# Fitting a minibinder to an ASCH domain

How do you cover a protein surface where oily and charged groups sit side by side? This site on an ASCH domain-containing protein from candidate division MSBL1 mixes leucines and aromatic rings with arginine, lysine and acidic residues. Burying the oily groups generally pays, but stripping water from their polar neighbors carries a cost unless the binder offers new partners.

Target sequence: MDRLFVPLKTEPFQWFRSGKKKWELRGISSQFNRDTVVPSRSVELRKGYNGESIWGIVDCVETFGSLESVVDNLDFRAIIPPTETRGGFLSRAKELLSGYDEFIAFRVLIEDKEK

Starting binder: NFFYRILIRILRFIIRFLYIIADFYPPFIPSFDDDGDDDDDDHGDDRENRRIADRLQFLIQQLLNLLDEVERLDEEAEAQQ

Modelled complex:
């Protein structure tokens, strides 16, 4: 069983838990790319590195060459729920993803725990 | 199995040590609550810090995969007794 480990700050973790956030957006890296983020892979969403976890699966995966193309193709409120406008999302995302040239977004379906 | 249990302890120590280090190199984690206290780095080495964070996340991922495999092998060995 090969989980994708996804550490999150408290607020994005809560957004996934509440169902407001559907997509995780990351810069393409060794951990997050089309070879590691694949449909049906189990996902561990963890609060920080030492906190609690909620589990899900990767539903679908999209890659983008710019943050503008992200908002052109995805509902930005499903990525950062408190953002109200395209421009607000872009300003925030450009700050958070400074230094990346390519981006990967993956939708997570949260699973109830089974024994 | 004794050998698998020793490996599990070693891997858990290594992984926990890496978690402590990783907290000093926060990756991209979107947050709307912009208070800034826990992320007050100067942005002087943002690209370097992101590269380090990415490598740490990847290493942690590889060690978690190994830990899961060793735990599975330990369970199988115990079930055969």
């Amino acid at each position: 069983m090969d989980r994708l480990f996804v550490p999150l700050k408290t607020e994005p973790f809560q957004w996934f838990r509440s169902g407001k956030k559907k997509w995780e957006l990351r810069g393409i890296s060794s951990q997050f790319n089309r070879d590691t983020v694949v449909p049906s892979r189990s996902v561990e969403l963890r609060k920080g590195y030492n906190g609690e976890s909620i589990w899900g699966i990767v539903d679908c995966v999209e890659t983008f060459g710019s943050l503008e193309s992200v908002v052109d193709n995805l509902d930005f409120r499903a990525i950062i729920p408190p953002t109200e406008t395209r421009g607000g999302f872009l300003s925030r995302a450009k700050e958070l993803l400074s230094g990346y040239d390519e981006f990967i977004a993956f939708r997570v379906l949260i699973e109830d725990k089974e024994k | 199995n004794f050998f698998y249990r020793i490996l599990i302890r070693i891997l858990r120590f290594i992984i926990r040590f890496l978690y402590i280090i990783a907290d000093f190199y926060p990756p991209f984690i979107p947050s709307f609550d912009d208070d800034g206290d826990d992320d007050d780095d100067d942005h002087g080495d943002d690209r370097e810090n992101r590269r380090i964070a990415d490598r740490l996340q990847f290493l942690i991922q590889q060690l978690l995969n190994l830990l899961d495999e060793v735990e599975r092998l330990d369970e199988e060995a115990e079930a055969q007794q």

The 81-residue minibinder meets the target with two helices and the loop between them. Helix 1 lies against target Y49, the loop passes target K9 and E11, and helix 2 runs from target S98 past Q31 to R3.

Each mutant carries one swap and is compared with the incumbent, the best design so far. Every structure and outcome here comes from a computational prediction, and no binding has been measured.

## 1. D33E

Lengthening this loop aspartate to glutamate leaves computed binding about the same. Either acid sits near the like charge of target E11, so the likely repulsion persists. Binder S31 picks up target K9, while binder F28 slips off target L96 and L97. The starting design remains the incumbent.

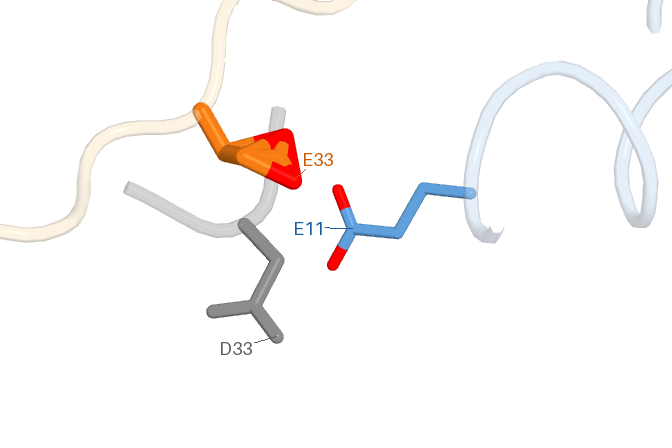
D33E beside target E11, with the old binder overlaid on the new pose, the old side chain gray, the new one orange and the target blue. Throughout, dashed lines are the polar contacts of just the one model drawn; some don't hold up in repeat predictions, and the text doesn't count them.

## 2. R47K

Trading arginine for lysine in helix 2 makes little difference to the prediction, and R47 stays. Arginine only grazes target G99, and lysine grazes S98 and G99. The swap preserves a long, positive side chain at the rim, which plausibly explains the tie.

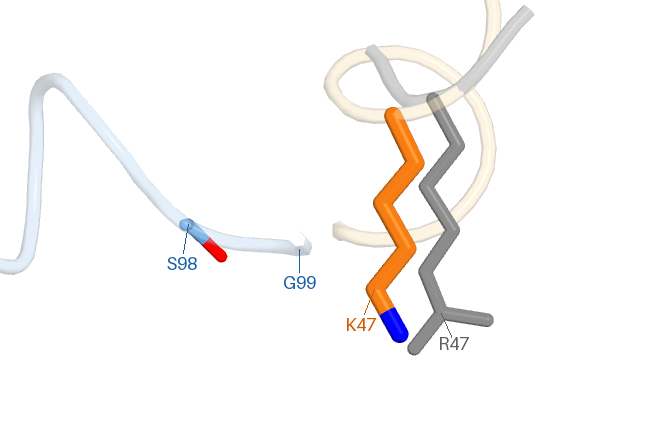
R47K with target S98 and G99.

## 3. I29V

With valine replacing this loop isoleucine, the mutant is predicted to bind worse. I29 rests against target L8 and K9, whereas valine, one carbon smaller, keeps only K9. Losing the hydrophobic contact with L8 probably costs more than a new hydrogen bond from binder R47 to target S98 returns.

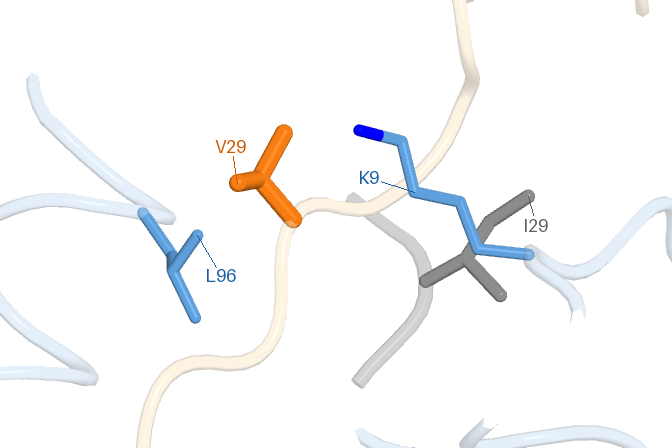
I29V with target K9 and L96, the old binder overlaid on the new pose.

## 4. Q57Y

Computed binding drops sharply when this helix 2 glutamine becomes tyrosine. Q57 lies against target P7 and hydrogen-bonds to target R26. The mutant cannot be placed reliably on the target, so its contacts are unknown. A bulky, rigid ring may not fit where a slim, flexible amide does.

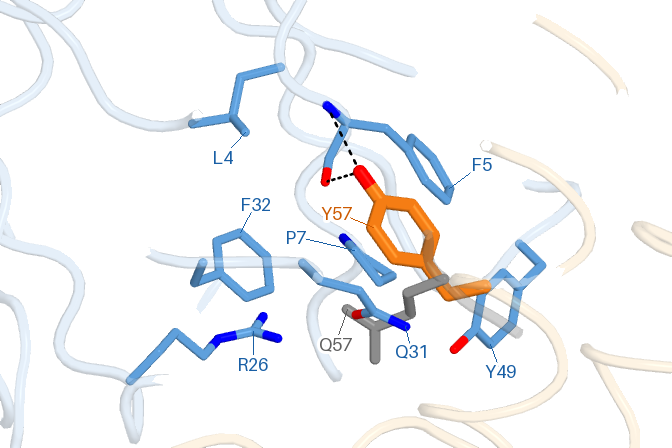
Q57Y among target residues including F5, P7, R26 and Q31.

## 5. P26F

Phenylalanine in place of this helix 1 proline is favored by the calculation. Proline has no lasting contact with the target, but the new ring meets target P7, L8, K9, G48 and Y49, apparently covering surface that was underused.

The pose also shifts. Binder P30 takes over target L96 and L97 from binder F28, and binder S31 hydrogen-bonds to the backbone of target K9. Both the ring and the rearrangement may contribute. This mutant becomes the incumbent.

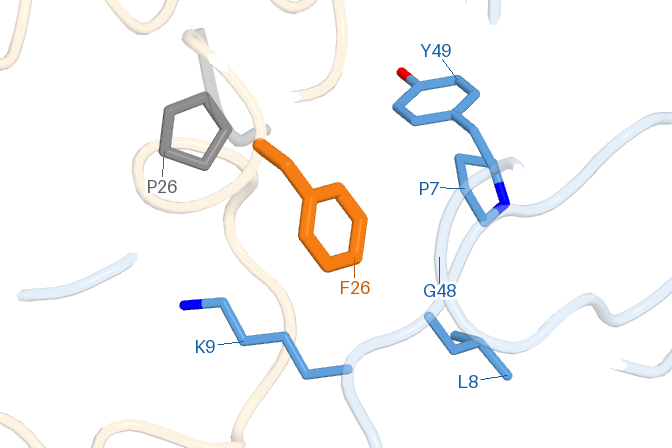
P26F with target P7, L8, K9, G48 and Y49.

## 6. D23S

Serine at this helix 1 position makes the design less likely to bind, by the model. D23 only brushes target Y49 and N50, while serine forms a hydrogen bond to N50. Elsewhere, binder N65 loses target D2. The local contacts do not explain the decline, a reminder that an extra hydrogen bond is no guarantee.

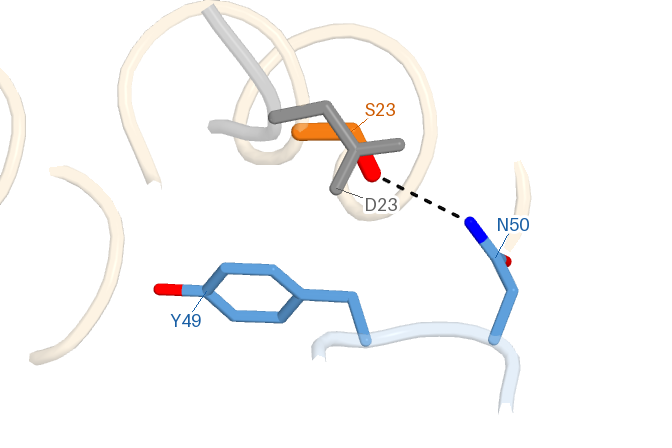
D23S beside target Y49 and N50.

## 7. D23N

Asparagine at the same position is computed to be roughly neutral, so D23 stays. Like serine, it hydrogen-bonds to target N50, but it also preserves the outline of aspartate. Since removing the charge costs little here, size and shape may matter more.

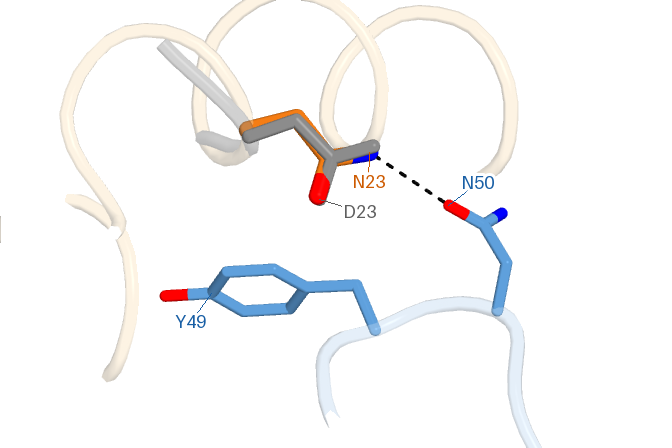
D23N beside target Y49 and N50.

## 8. Y19H

The calculation strongly disfavors histidine in place of this helix 1 tyrosine. Y19 hydrogen-bonds to target R46 and leans on target Y49, and the mutant yields no trustworthy arrangement of the complex. Histidine is shorter and may be unable to reach the arginine while keeping the aromatic contact.

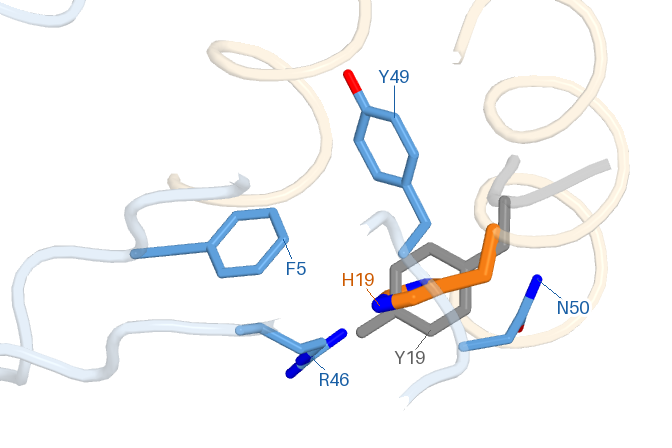
Y19H with target F5, R46, Y49 and N50.

## 9. R72L

Swapping arginine for leucine late in helix 2 leaves predicted binding essentially unchanged. Neither side chain holds a contact with the target, which fits a position outside the interface. A hydrogen bond from binder Q57 to target R26 shows up without evident benefit, and the swap is not kept.

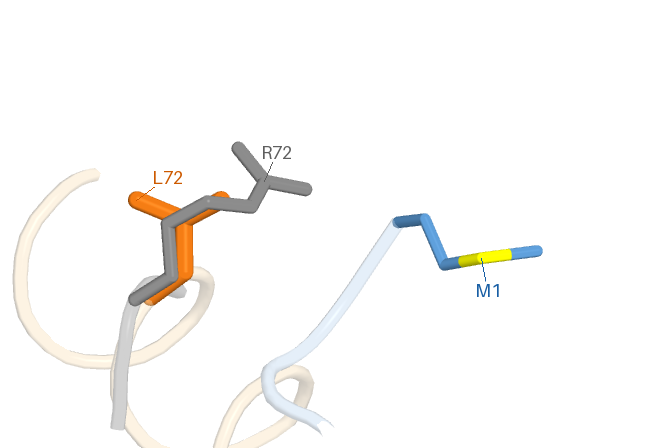
R72L with target M1.

## 10. N65L

Computed binding goes down with leucine replacing this helix 2 asparagine. Both residues touch target D2, so the contacts alone offer no explanation. One possibility is that an oily side chain is a poorer neighbor for a carboxylate than a polar amide is.

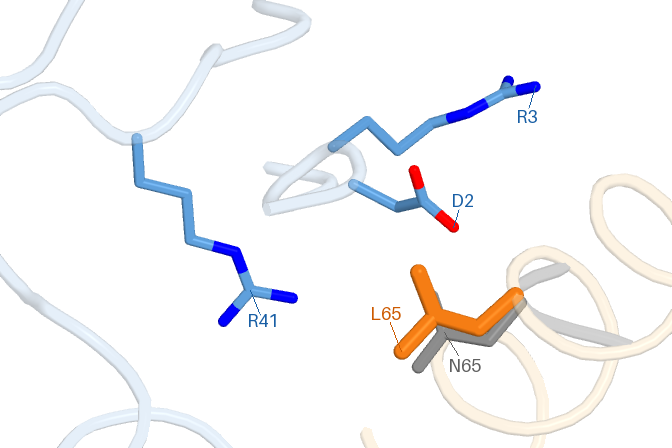
N65L with target D2, R3 and R41.

## 11. D23Y

A tyrosine at position 23 is computed to be unfavorable. Despite its size, it only skims target Y49 and gives up aspartate's faint contact with target N50. The ring seems to find nowhere useful to settle, consistent with a preference for aspartate's compact shape.

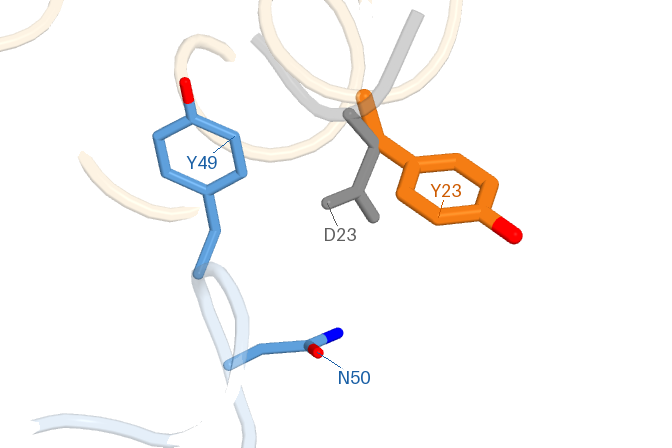
D23Y beside target Y49 and N50.

## 12. Q61Y

Putting tyrosine in place of this helix 2 glutamine gives a mutant predicted to bind worse. Q61 hydrogen-bonds to target Q31 and to the backbone of target R3 and F5. Tyrosine instead lies against target L4 and Q31 and bonds to R41.

An amide can donate and accept hydrogen bonds through separate atoms, which suits exposed backbone. The new contacts probably fail to make up for that network.

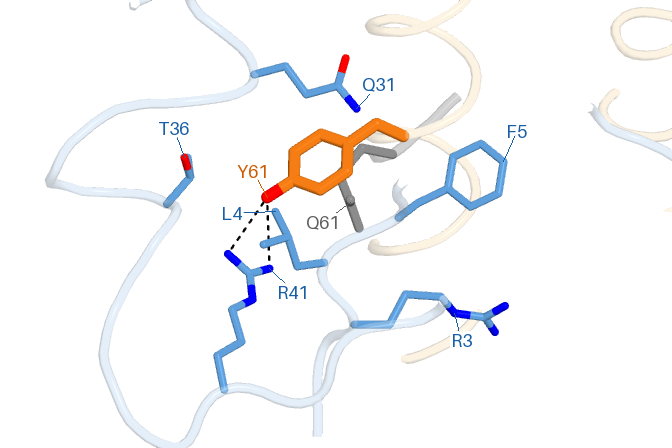
Q61Y among target residues including R3, L4, F5, Q31 and R41.

## 13. F32N

Changing this loop phenylalanine to asparagine neither raises nor lowers computed binding appreciably. In the incumbent, F32 nestles among target L25, I80, A93 and L96, while asparagine finds no consistent partner. The contacts do not explain why so much hydrophobic packing can go at so little cost. F32 is retained.

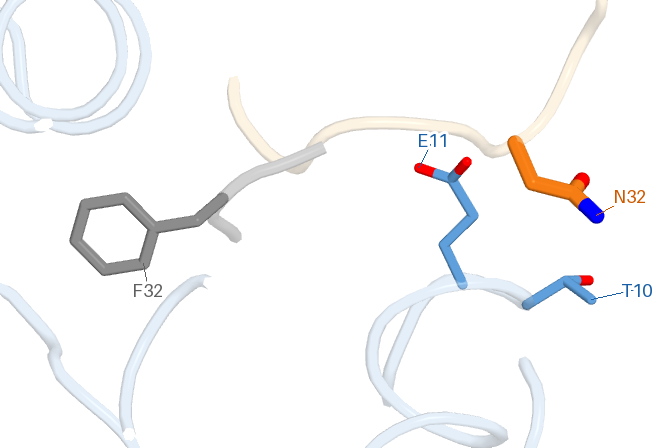
F32N with target T10 and E11, the old binder overlaid on the new pose.

## 14. F58A

Trimming this helix 2 phenylalanine to alanine is disfavored by the calculation. Alanine still meets target S30 and Q31, but a methyl group presumably covers much less of them than a ring does. Binder S31 also loses its hydrogen bond to the backbone of target K9.

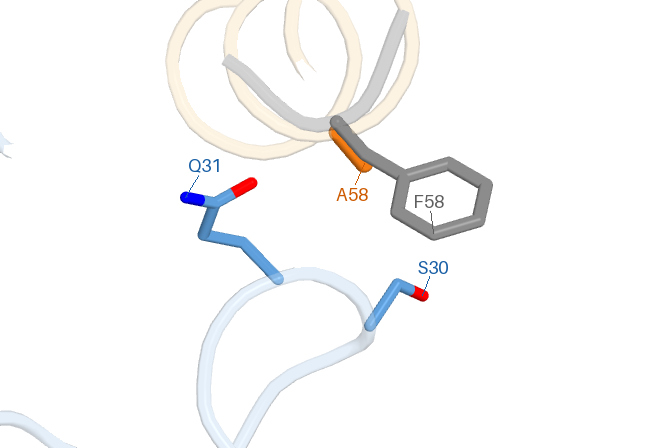
F58A with target S30 and Q31.

## 15. D23H

By the model, histidine at position 23 makes binding less likely. Like tyrosine, it retains only a glancing contact with target Y49 and none with N50. This adds to the impression that a ring is a poor substitute for aspartate here.

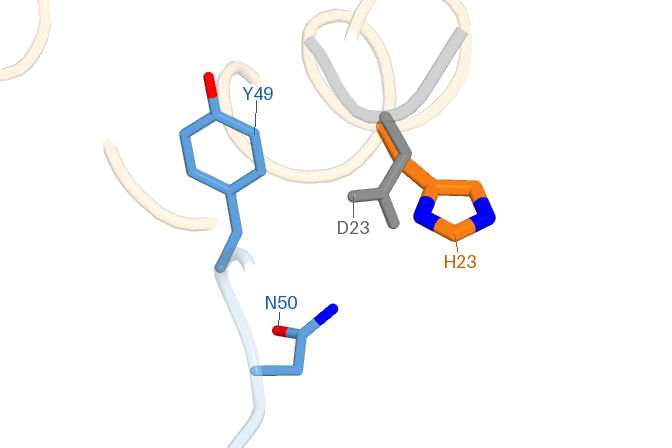
D23H beside target Y49 and N50.

## 16. P30D

Computed binding goes up when this loop proline becomes aspartate. Proline sits against target L96 and L97, and aspartate against L97 and Y100. Hydrogen bonds also appear from binder R50 to the backbone of target L96 and from binder Q57 to target R26, although binder F26 loses target P7.

Removing proline may let the loop settle differently, and an acid may suit the nearby positive charge of target R26. The new incumbent carries P26F and P30D.

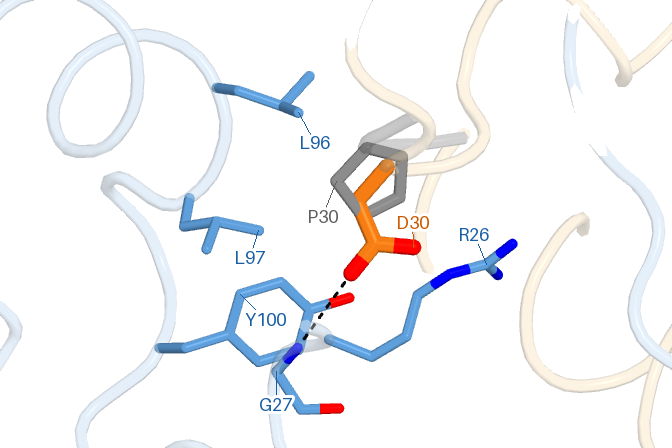
P30D with target R26, G27, L96, L97 and Y100.

## 17. D33E

On this incumbent, glutamate at loop position 33 is predicted to bind worse. Both acids touch target K9, but only glutamate comes close to the negative charge of target E11. In mutant 1, both were near E11. The swap may be costly now because it introduces a repulsion that it previously just preserved.

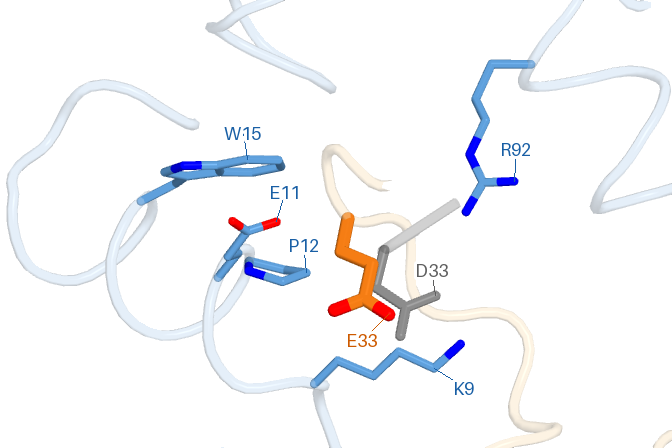
D33E with target K9, E11, P12, W15 and R92.

## 18. D23H

With P30D in place, histidine at position 23 is computed to be strongly unfavorable. D23 now hydrogen-bonds to target N50, whereas histidine makes no stable contact. Binder R50 also loses its bond to the backbone of target L96. The penalty may exceed that of mutant 15 because there is more to lose.

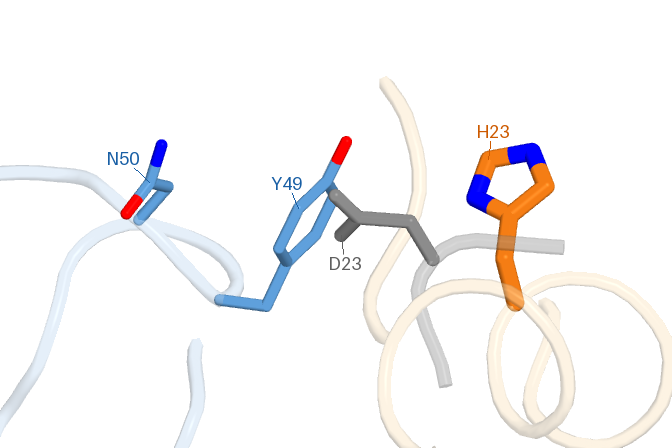
D23H beside target Y49 and N50.

## 19. R47I

Isoleucine in place of this helix 2 arginine is predicted to bind better, and the swap is kept. R47 has no persistent target contact in the incumbent, and isoleucine merely brushes target S98, so direct contact explains little. Elsewhere, binder D30 gains contact with target R26, and binder D54 with target S29.

Lysine made no difference here earlier, so shedding the long, positive side chain may help neighboring residues settle.

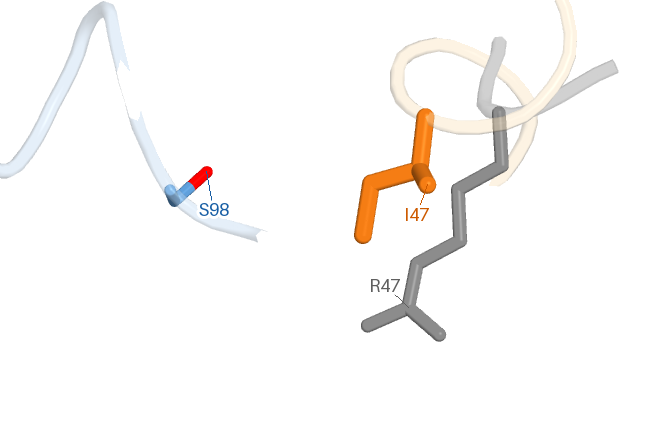
R47I with target S98.

## The final design

The best design overall is mutant 19, which combines P26F, P30D and R47I. It is predicted to bind far better than the starting binder, with a confidently modelled interface.

Final sequence: NFFYRILIRILRFIIRFLYIIADFYFPFIDSFDDDGDDDDDDHGDDIENRRIADRLQFLIQQLLNLLDEVERLDEEAEAQQ

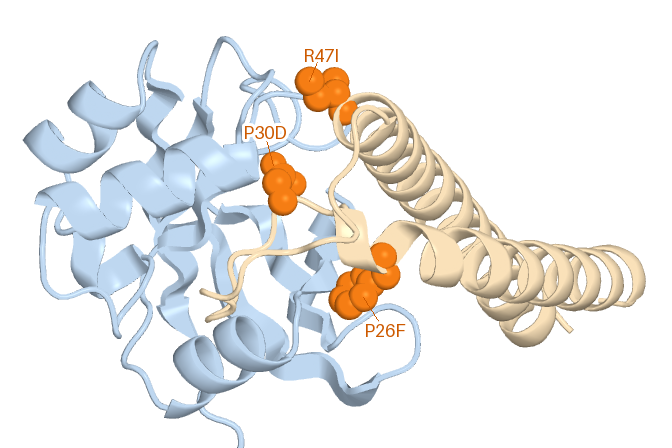
The final complex, with the target pale blue, the binder pale orange and the side chains from P26F, P30D and R47I as orange spheres.

## What this target wants from a binder

On helix 1, the predictions favor aromatic side chains around target Y49. Binder Y19 pairs that contact with a hydrogen bond to target R46, and binder F26 extends the coverage to target L8, K9 and G48. Position 23 does best with aspartate or the similarly shaped asparagine.

On helix 2, they favor glutamines at 57 and 61, hydrogen-bonding to target R26 and to the backbone of target R3 and F5, respectively. A large ring suits binder position 58, a polar amide suits 65, and isoleucine is preferred over arginine at 47. Binder D68 forms a salt bridge with target R3, though no swap tests its value.

In the loop, isoleucine is favored over valine at 29, as is aspartate over proline at 30. In the final model, D30 forms a salt bridge with target R26 and a hydrogen bond to the backbone of target G27. Binder F32 covers a hydrophobic patch, yet appears replaceable.

The predictions argue against tyrosine at binder positions 57 and 61, histidine at 19, alanine at 58, leucine at 65, and serine or an aromatic ring at 23. They also discourage extending the acid at 33 toward target E11.